# Redesigning a helical minibinder against an archaeal tubulin/FtsZ protein

The binder covers a largely helical surface on a tubulin/FtsZ GTPase domain-containing protein from Archaea. Polar and charged side chains share this surface with exposed hydrophobic ones, and the 70-residue binder lies across it as two helices joined by a loop.

Target sequence: MSFQVKEPILVIGLGGIGSKLAIKAKDSLNSDCLLISNDEKDFTSGNPSVHVSTKGVVNPSVQLIRGSAYNVSDEIKSKIEEYSTIILMSNLAGKAGSAIAPVVSEMCKDKGLVSFAIMPFKYEKDRIFNSGISLKRIRENSKCTVVLDNDSLLESNPDLSPKTCYDIANSAIMHVVESIGSSEISNETNILTTSKAGQNIEDSLRDSLKMLYGNAPPNAVKRSMLYVVGGGNIPVGILNSITNITGGILNDANSQIDMSSTSEESKVVMLSSIQGMTKFDNYDPLGMIPQEDTLDWSTPDCSIDCKLDLYQLE

Starting binder: SEEEREEEEAELREMIKFLKEELEEMQEEFRMLMEDEDGEVSDEQEREFRREVEIKVKAIERLERLLEKF

The predicted pose of the binder on its target:
């Protein structure tokens, strides 16, 4: 099943990274945008915004921000009402992105919702669980989910700085955005992979595949879309090599190659639909536990005395 | 290998520690919010808070069961 973008389009940016992506995406698509954050520093003049107030709490938790987002639900719903397609941009490594994305995605389930999510680095251990839960929740409400894992960029290039990883991630996301109206995107989880720019295309493809296989086993890849950036001057022998690599590794019947002539620096950007479990399902411990371990609360023994009753602290 | 098992156990223990700390913090935040007489905690905000507690408690229980296998 594939998804097609229908106008009118709204791009929603959550938090810092998401807002920057949304502004770029609205310019590329010639669409409207909406910025949503608990931190007003994420807003820019001339772009509609919704502030999620945490009422002066310093360094609020993800859960407080998320709960506070419901206090502005009517405002958000009114601003999305006229649109057929919502493109949601979030950095799930960030507090604002991971907190607000699930709430906004629930409000968009009657829309053609396309969600882009950036996942945290492995060293951001306190962000892993929240990113996994948020990804699960936005996936349930989205027609299409596109996931890029910052940490998997380090598979081929372990010396990259966090800033460089975000620059690479943002560039890859923008290539998908630029292609979204002309490409079929699977309703399943789509993993976005790439490499640093300026490599020969064969090496960029290998780096992109290493990144992909850090996220999912090879037999879980159902379909791949390859965007060859800087392709106008690529020798035919290189194109033959790419076809042979994809034919040997990606199922040829389910693979497509598109060429882009808009970038000077060459690279591969790869969007792969996944059927089955990804590494991010392990970020949510409930996803690691067999299905017969349900949310049924008939089991008597619990190491935590905090079901639906709040602790009474006096 | 044994090194791999020890790393897996340590990761599970660390995740449980983070979840318990986060649960304590969010409960304190919510208690303070409920005690604020100017606070307008909506039904939706309270429901989301209770859902978050339920998820964390269930996650901790599952992780503790996984640890019993080590």
């Amino acid at each position: 099943m594939s998804f097609q973008v229908k106008e009118p389009i709204l791009v929603i940016g959550l938090g810092g990274i998401g807002s920057k992506l949304a502004i770029k995406a609205k310019d590329s698509l010639n669409s409207d945008c909406l910025l949503i954050s608990n931190d007003e520093k994420d807003f820019t003049s001339g772009n509609p915004s919704v502030h999620v107030s945490t009422k002066g709490v310093v360094n609020p938790s993800v859960q407080l921000i998320r709960g506070s987002a419901y206090n502005v639900s009517d405002e958000i719903k009114s601003k999305i009402e006229e649109y057929s397609t919502i493109i949601l941009m979030s950095n799930l490594a960030g507090k604002a992105g991971s907190a607000i994305a699930p709430v906004v995605s629930e409000m968009c389930k009657d829309k053609g919702l396309v969600s882009f999510a950036i996942m945290p680095f492995k060293y951001e251990k306190d962000r892993i669980f929240n990113s996994g839960i948020s990804l699960k929740r936005i996936r349930e409400n989205s027609k299409c989910t596109v996931v890029l894992d910052n940490d998997s960029l380090l598979e081929s290039n372990p010396d990259l700085s966090p800033k460089t990883c975000y620059d690479i991630a943002n560039s890859a996301i923008m290539h998908v955005v630029e292609s979204i109206g002309s490409s079929e995107i699977s309703n399943e989880t789509n993993i976005l992979t790439t490499s640093k720019a300026g490599q020969n295309i064969e090496d960029s493809l290998r780096d992109s595949l290493k990144m992909l296989y850090g996220n999912a086993p090879p037999n879980a890849v159902k379909r791949s879309m390859l965007y060859v950036v800087g392709g106008g001057n690529i020798p035919v022998g290189i194109l033959n090599s790419i076809t042979n690599i994809t034919g040997g590794i990606l199922n040829d019947a389910n693979s497509q190659i598109d060429m882009s002539s808009t970038s000077e620096e060459s690279k591969v950007v790869m969007l792969s639909s996944i059927q089955g479990m990804t590494k991010f399902d392990n970020y949510d411990p409930l996803g690691m536990i067999p299905q017969e371990d349900t949310l049924d609360w008939s089991t008597p023994d619990c190491s935590i005395d905090c079901k639906l009753d709040l602790y009474q602290l006096e | 290998s044994e090194e791999e098992r020890e790393e897996e156990e340590a990761e599970l223990r660390e995740m449980i520690k983070f979840l318990k700390e986060e649960l304590e913090e969010m409960q304190e935040e919510f208690r303070m919010l409920m005690e604020d007489e100017d606070g307008e905690v909506s039904d939706e905000q309270e429901r989301e808070f209770r859902r978050e507690v339920e998820i964390k408690v269930k996650a901790i229980e599952r992780l503790e069961r996984l640890l019993e296998k080590f």

All structures and binding changes here come from a computational model judging predicted interfaces, not from measurement. Every mutation is in the binder, and each mutant is compared with the parent sequence, the best design up to that point.

## E52S

What happens when a glutamate in the second helix shrinks to serine?

Result: The mutant ranks better and becomes the parent sequence. E52 forms salt bridges with the target's R66 and R137, while serine keeps only the packing against target Q63. The binder shifts, its E48 trades a hydrogen bond to target Y70 for a salt bridge with R66, and its I55 reaches target F129. A shorter side chain may let the helix settle more comfortably while E48 takes over the charge pairing.

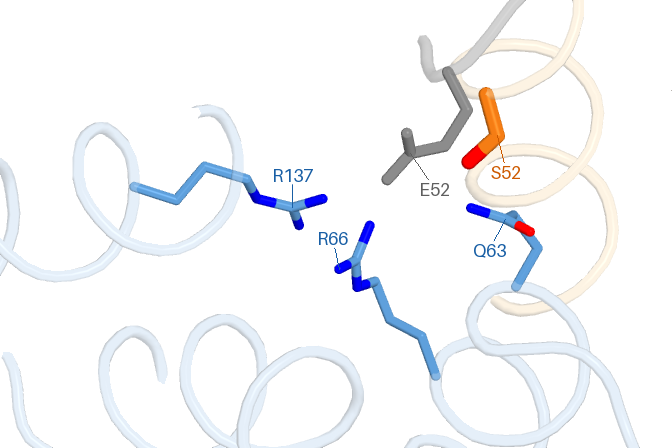
E52S beside target Q63, R66 and R137, with the old side chain in gray, the new one in orange and target residues in blue. In every panel, a dashed line is a polar contact in that particular model; some don't hold up in repeat predictions, and the text doesn't count them.

## F18I and K58M

How does the design respond to one aliphatic substitution in each helix?

Result: It ranks better, and both mutations carry forward. I18 lies against the target's K125 and D126, as the phenylalanine did. K58 only grazes target L286, but methionine packs against it, plausibly because an uncharged chain suits a leucine neighbor. Binder M15 also picks up target I128, while binder E22 loses its hydrogen bond to target N130. Neither mutation can be credited alone.

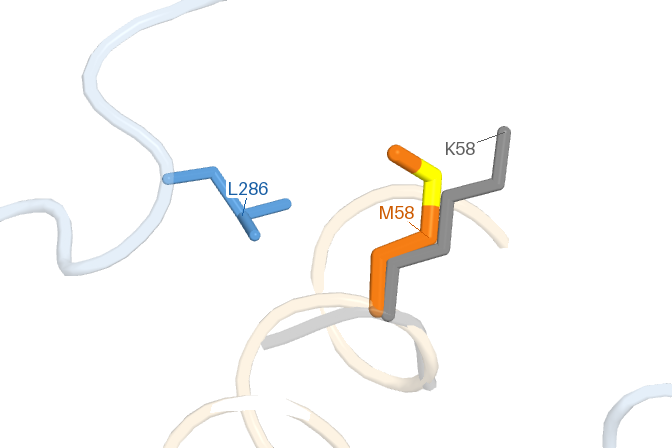
K58M near target L286, with the old binder laid onto the new pose.

## E14K and D43S

What if one acidic residue turns basic and another neutral?

Result: This mutant ranks worse, so the parent sequence stays. E14 rests against the target's K125, whereas K14 hardly reaches it, as might be expected of two positive charges. Position 43 has no lasting contact either way. Binder E11 gains a salt bridge with K125, but M15 and I55 lose their hydrophobic partners.

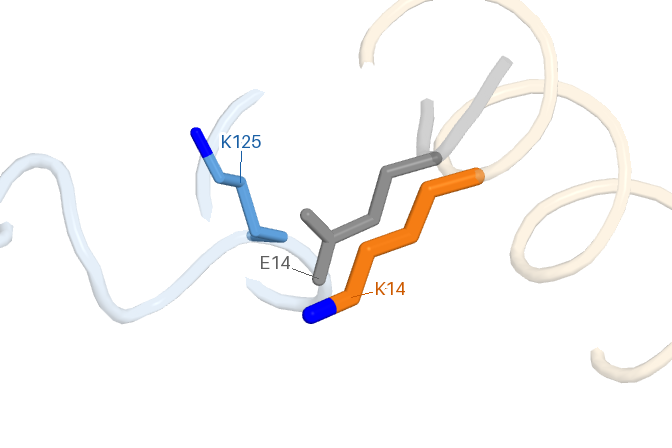
E14K and target K125.

## L19K

Can lysine stand in for a leucine in the first helix?

Result: The mutant ranks far worse and is dropped. L19 packs against the target's F129, and with lysine the model finds no reliable placement for the binder. The likely reason is that a charged group is a poor replacement in a hydrophobic contact.

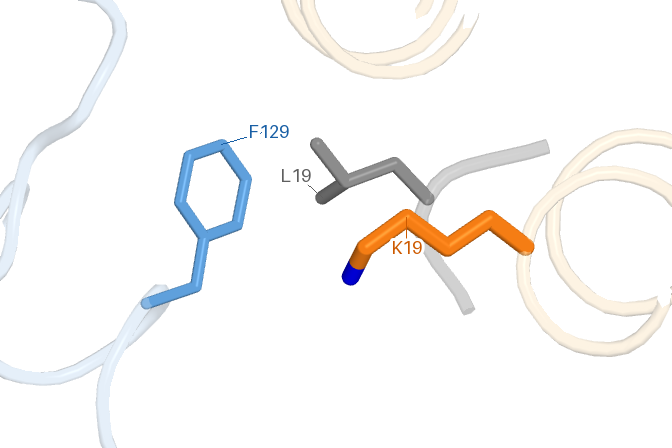
L19K and target F129.

## R47W and E54V

What do two more hydrophobic side chains do for the second helix?

Result: They are predicted to destabilize the complex and are not kept. R47 has no consistent partner, and E54 just brushes the target's L295. Both replacements pack on target W297, with V54 also reaching C302 and binder V57 adding target C306 and L310. These added contacts do not explain the decline.

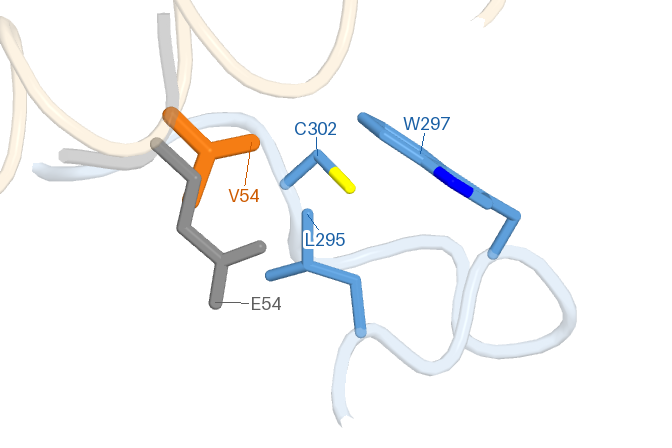
E54V with target L295, W297 and C302.

## E40L and A59T

Suppose the loop gains a leucine and an alanine in the second helix becomes threonine?

Result: The pair ranks worse than the parent sequence. Position 40 remains at the fringe of the target's K55, and T59 touches target F129 and P285, as alanine does. However, the binder moves, and its I18 and I55 lose their packing on target K125 and F129, respectively. The branched threonine may crowd this spot, though its effect is not isolated.

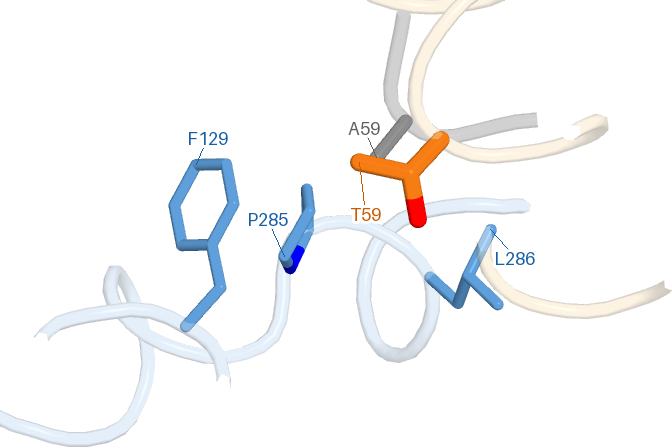
A59T with target F129, P285 and L286.

## I18L, A59S and E61S

What comes of a leucine and two serines introduced together?

Result: The ranking is about the same, and the parent sequence is retained. L18 keeps the target's K125 but loses D126. S59 preserves the contacts with target F129 and P285, and S61 meets target W297, where the glutamate had no steady partner. Serine appears small enough for position 59, although gains and losses could be canceling.

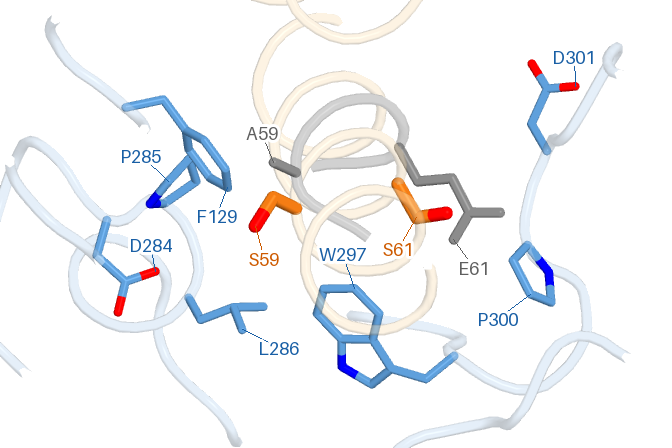
A59S and E61S with target F129, P285, L286 and W297 among the residues drawn.

## E29Q and A59L

How does the binder fare when a glutamate becomes an amide and position 59 takes leucine?

Result: It ranks far worse, and neither mutation is kept. E29 hydrogen-bonds to the side chain and backbone of the target's S61 and packs against L64. Glutamine retains all this and adds a bond to the backbone of target N59. L59 still touches target F129 and P285, but the binder shifts, its S42 loses a hydrogen bond to target N71, and its E22 approaches the like-charged target D126. Bulk at 59 could be responsible, but so could the lost charge at 29.

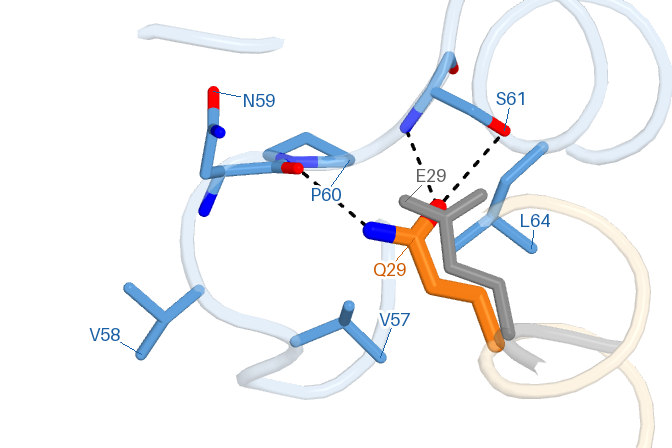
E29Q with target V57, V58, N59, P60, S61 and L64.

## E29P

And what about proline alone at position 29?

Result: The mutant is predicted to destabilize the complex greatly and is discarded. The hydrogen bonds to the target's S61 disappear, leaving glancing contact with target V57 and L64. Proline also lacks the backbone NH that a helix uses, so the cost probably combines lost bonds with a disturbed helix.

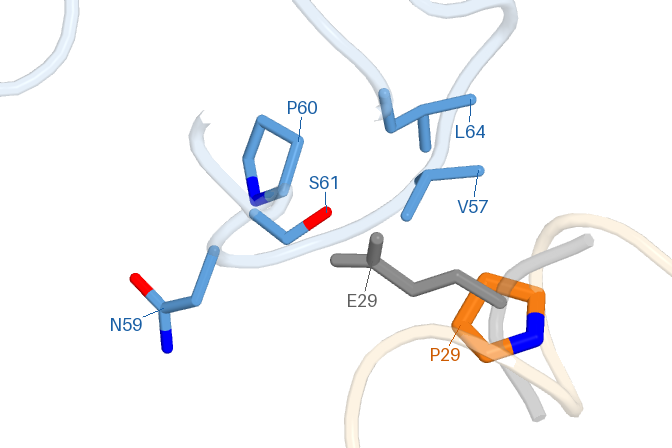
E29P with target V57, N59, P60, S61 and L64.

## L33N, E44Y and V53T

What follows when two aliphatic residues turn polar and a glutamate turns aromatic?

Result: The trio ranks worse and is set aside. Position 33 stays peripheral, T53 gains the target's L310, and Y44 extends the glutamate's contact with target Y70 to N71. Meanwhile, binder Q45 loses its hydrogen bond to N71 and binder E48 comes off Y70. The tyrosine may be displacing its neighbors, but the three effects cannot be separated.

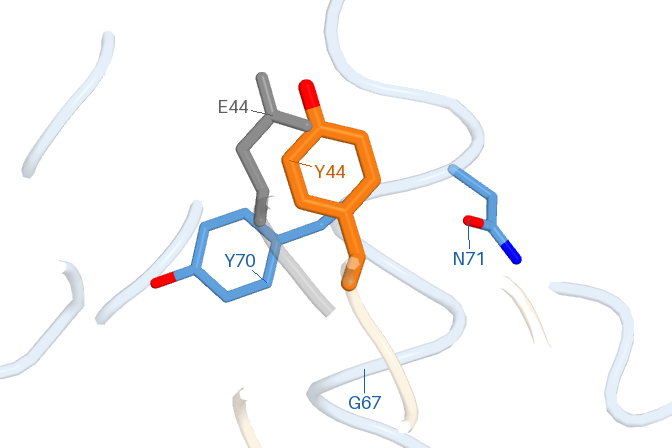
E44Y with target G67, Y70 and N71.

## M26Y, E29A and E40D

What if position 26 grows while positions 29 and 40 shrink?

Result: The design ranks far worse, leaving the parent sequence in place. Y26 packs on the target's Q63 as methionine does, and D40 loses a faint contact with target K55. Alanine cannot make the side-chain hydrogen bonds to target S61, and binder A59 slips off target P285. Losing the S61 bonds is a plausible contributor, though the E29Q and A59L mutant shows that keeping them is no guarantee.

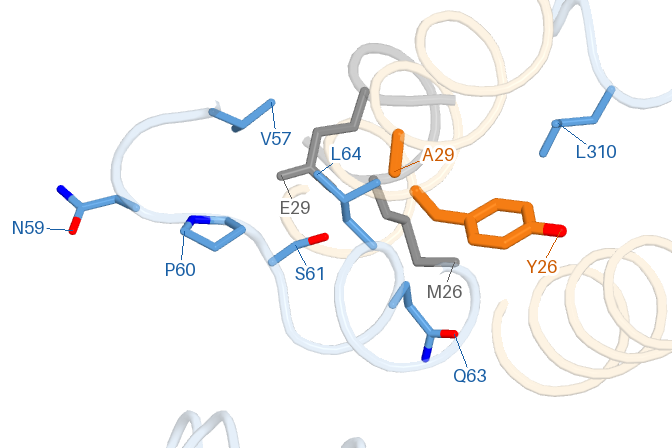
E29A and M26Y with target S61, Q63, L64 and L310 among the residues drawn.

## L19D, R47Y and E54L

How does aspartate at 19 combine with tyrosine and leucine in the second helix?

Result: This combination ranks far worse and is not carried forward. No trustworthy pose emerges, so the new contacts are unknown. R47 and E54 have little contact to lose, while L19 sits on the target's F129. Given the L19K mutant, a charge at 19 is the leading suspect.

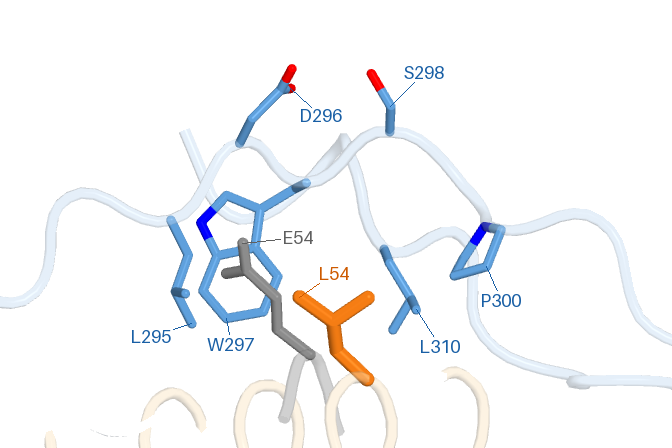
E54L with target L295, W297 and L310 among the residues drawn.

## Q45K

Can lysine replace a glutamine near the start of the second helix?

Result: The mutation ranks far worse and is dropped. Q45 lies against the target's G67 and hydrogen-bonds to N71, whereas the lysine mutant yields no dependable pose. Glycine lets a neighbor approach closely, and a compact neutral amide probably fits there better than a long, charged chain.

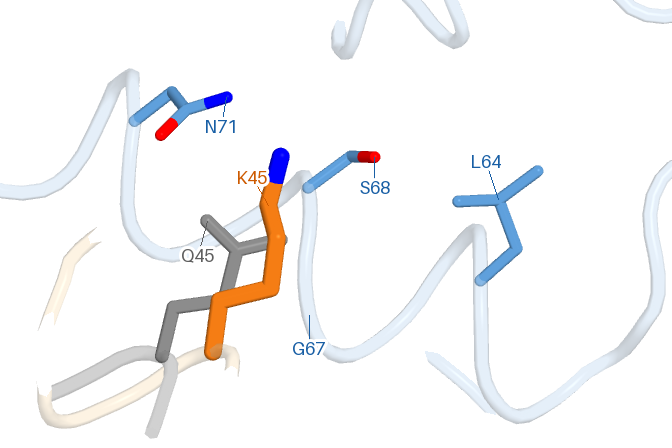
Q45K with target L64, G67, S68 and N71.

## S52D and L63T

What happens when position 52 is acidic again and a leucine becomes threonine?

Result: A large destabilization of the complex is predicted, and the parent sequence stands. S52 only skims the target's Q63 and R66, while aspartate packs on the first and forms a salt bridge with the second. T63 gives up the leucine's packing on target P285, and binder E48 moves near the like-charged target E106. Either mutation could be costly, but once again a salt bridge from 52 goes with the lower ranking.

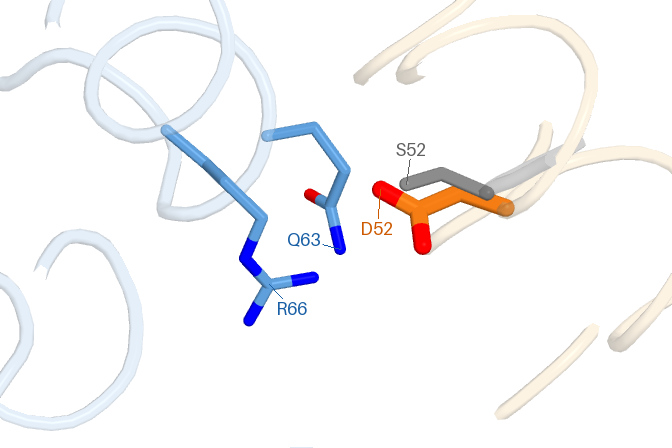
S52D with target Q63 and R66.

## M26I, S42P and K56H

What do isoleucine in the first helix, proline in the loop and histidine in the second helix do together?

Result: The mutant ranks better and becomes the parent sequence. I26 keeps the contact with the target's Q63, and H56 that with F129, while P42 gives up serine's hydrogen bond to target N71. As the binder shifts, its E22 regains target N130, its L23 packs on target C306, and its Q27 hydrogen-bonds to the backbone of target K307. Proline may stiffen the loop, and histidine may suit an aromatic neighbor, but neither idea is tested separately.

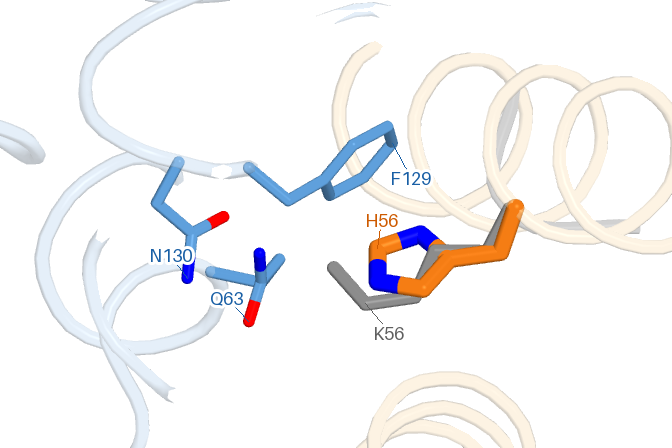
K56H with target Q63, F129 and N130.

## The resulting design

The best design carries F18I, M26I, S42P, E52S, K56H and K58M. It ranks far better than the starting binder, and its predicted interface is confident.

Final sequence: SEEEREEEEAELREMIKILKEELEEIQEEFRMLMEDEDGEVPDEQEREFRRSVEIHVMAIERLERLLEKF

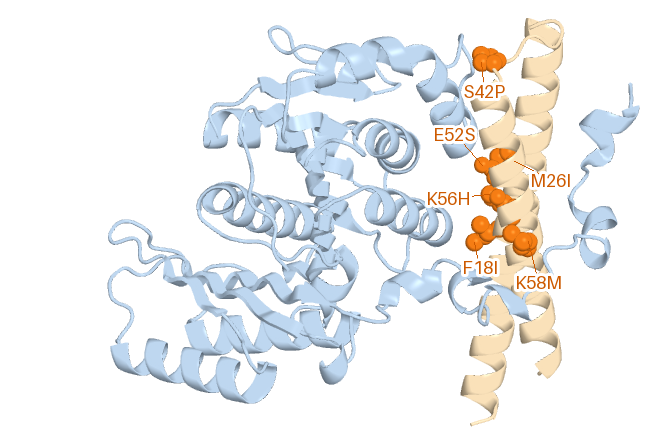
The whole final complex, with the target in pale blue, the binder in pale orange and the side chains that differ from the start as orange spheres.

## What this target wants

The predictions favor mostly nonpolar packing around the target's F129, P285 and L286, supplied by binder L19, I55, H56, M58, A59 and L63. Position 19 does best with leucine rather than a charge, and 59 appears to need a small side chain.

On the polar side, they favor binder E29 bonding to target S61, the neutral Q45 against target G67 and N71, and E14 beside target K125. Binder E48 pairs with target R66 and R137, with a small, neutral serine preferred at 52.

The predictions argue against lysine at 19 or 45, proline at 29 and, less certainly, bulk at 59. Extra salt bridges or added hydrophobic packing around target W297 do not by themselves earn a better ranking.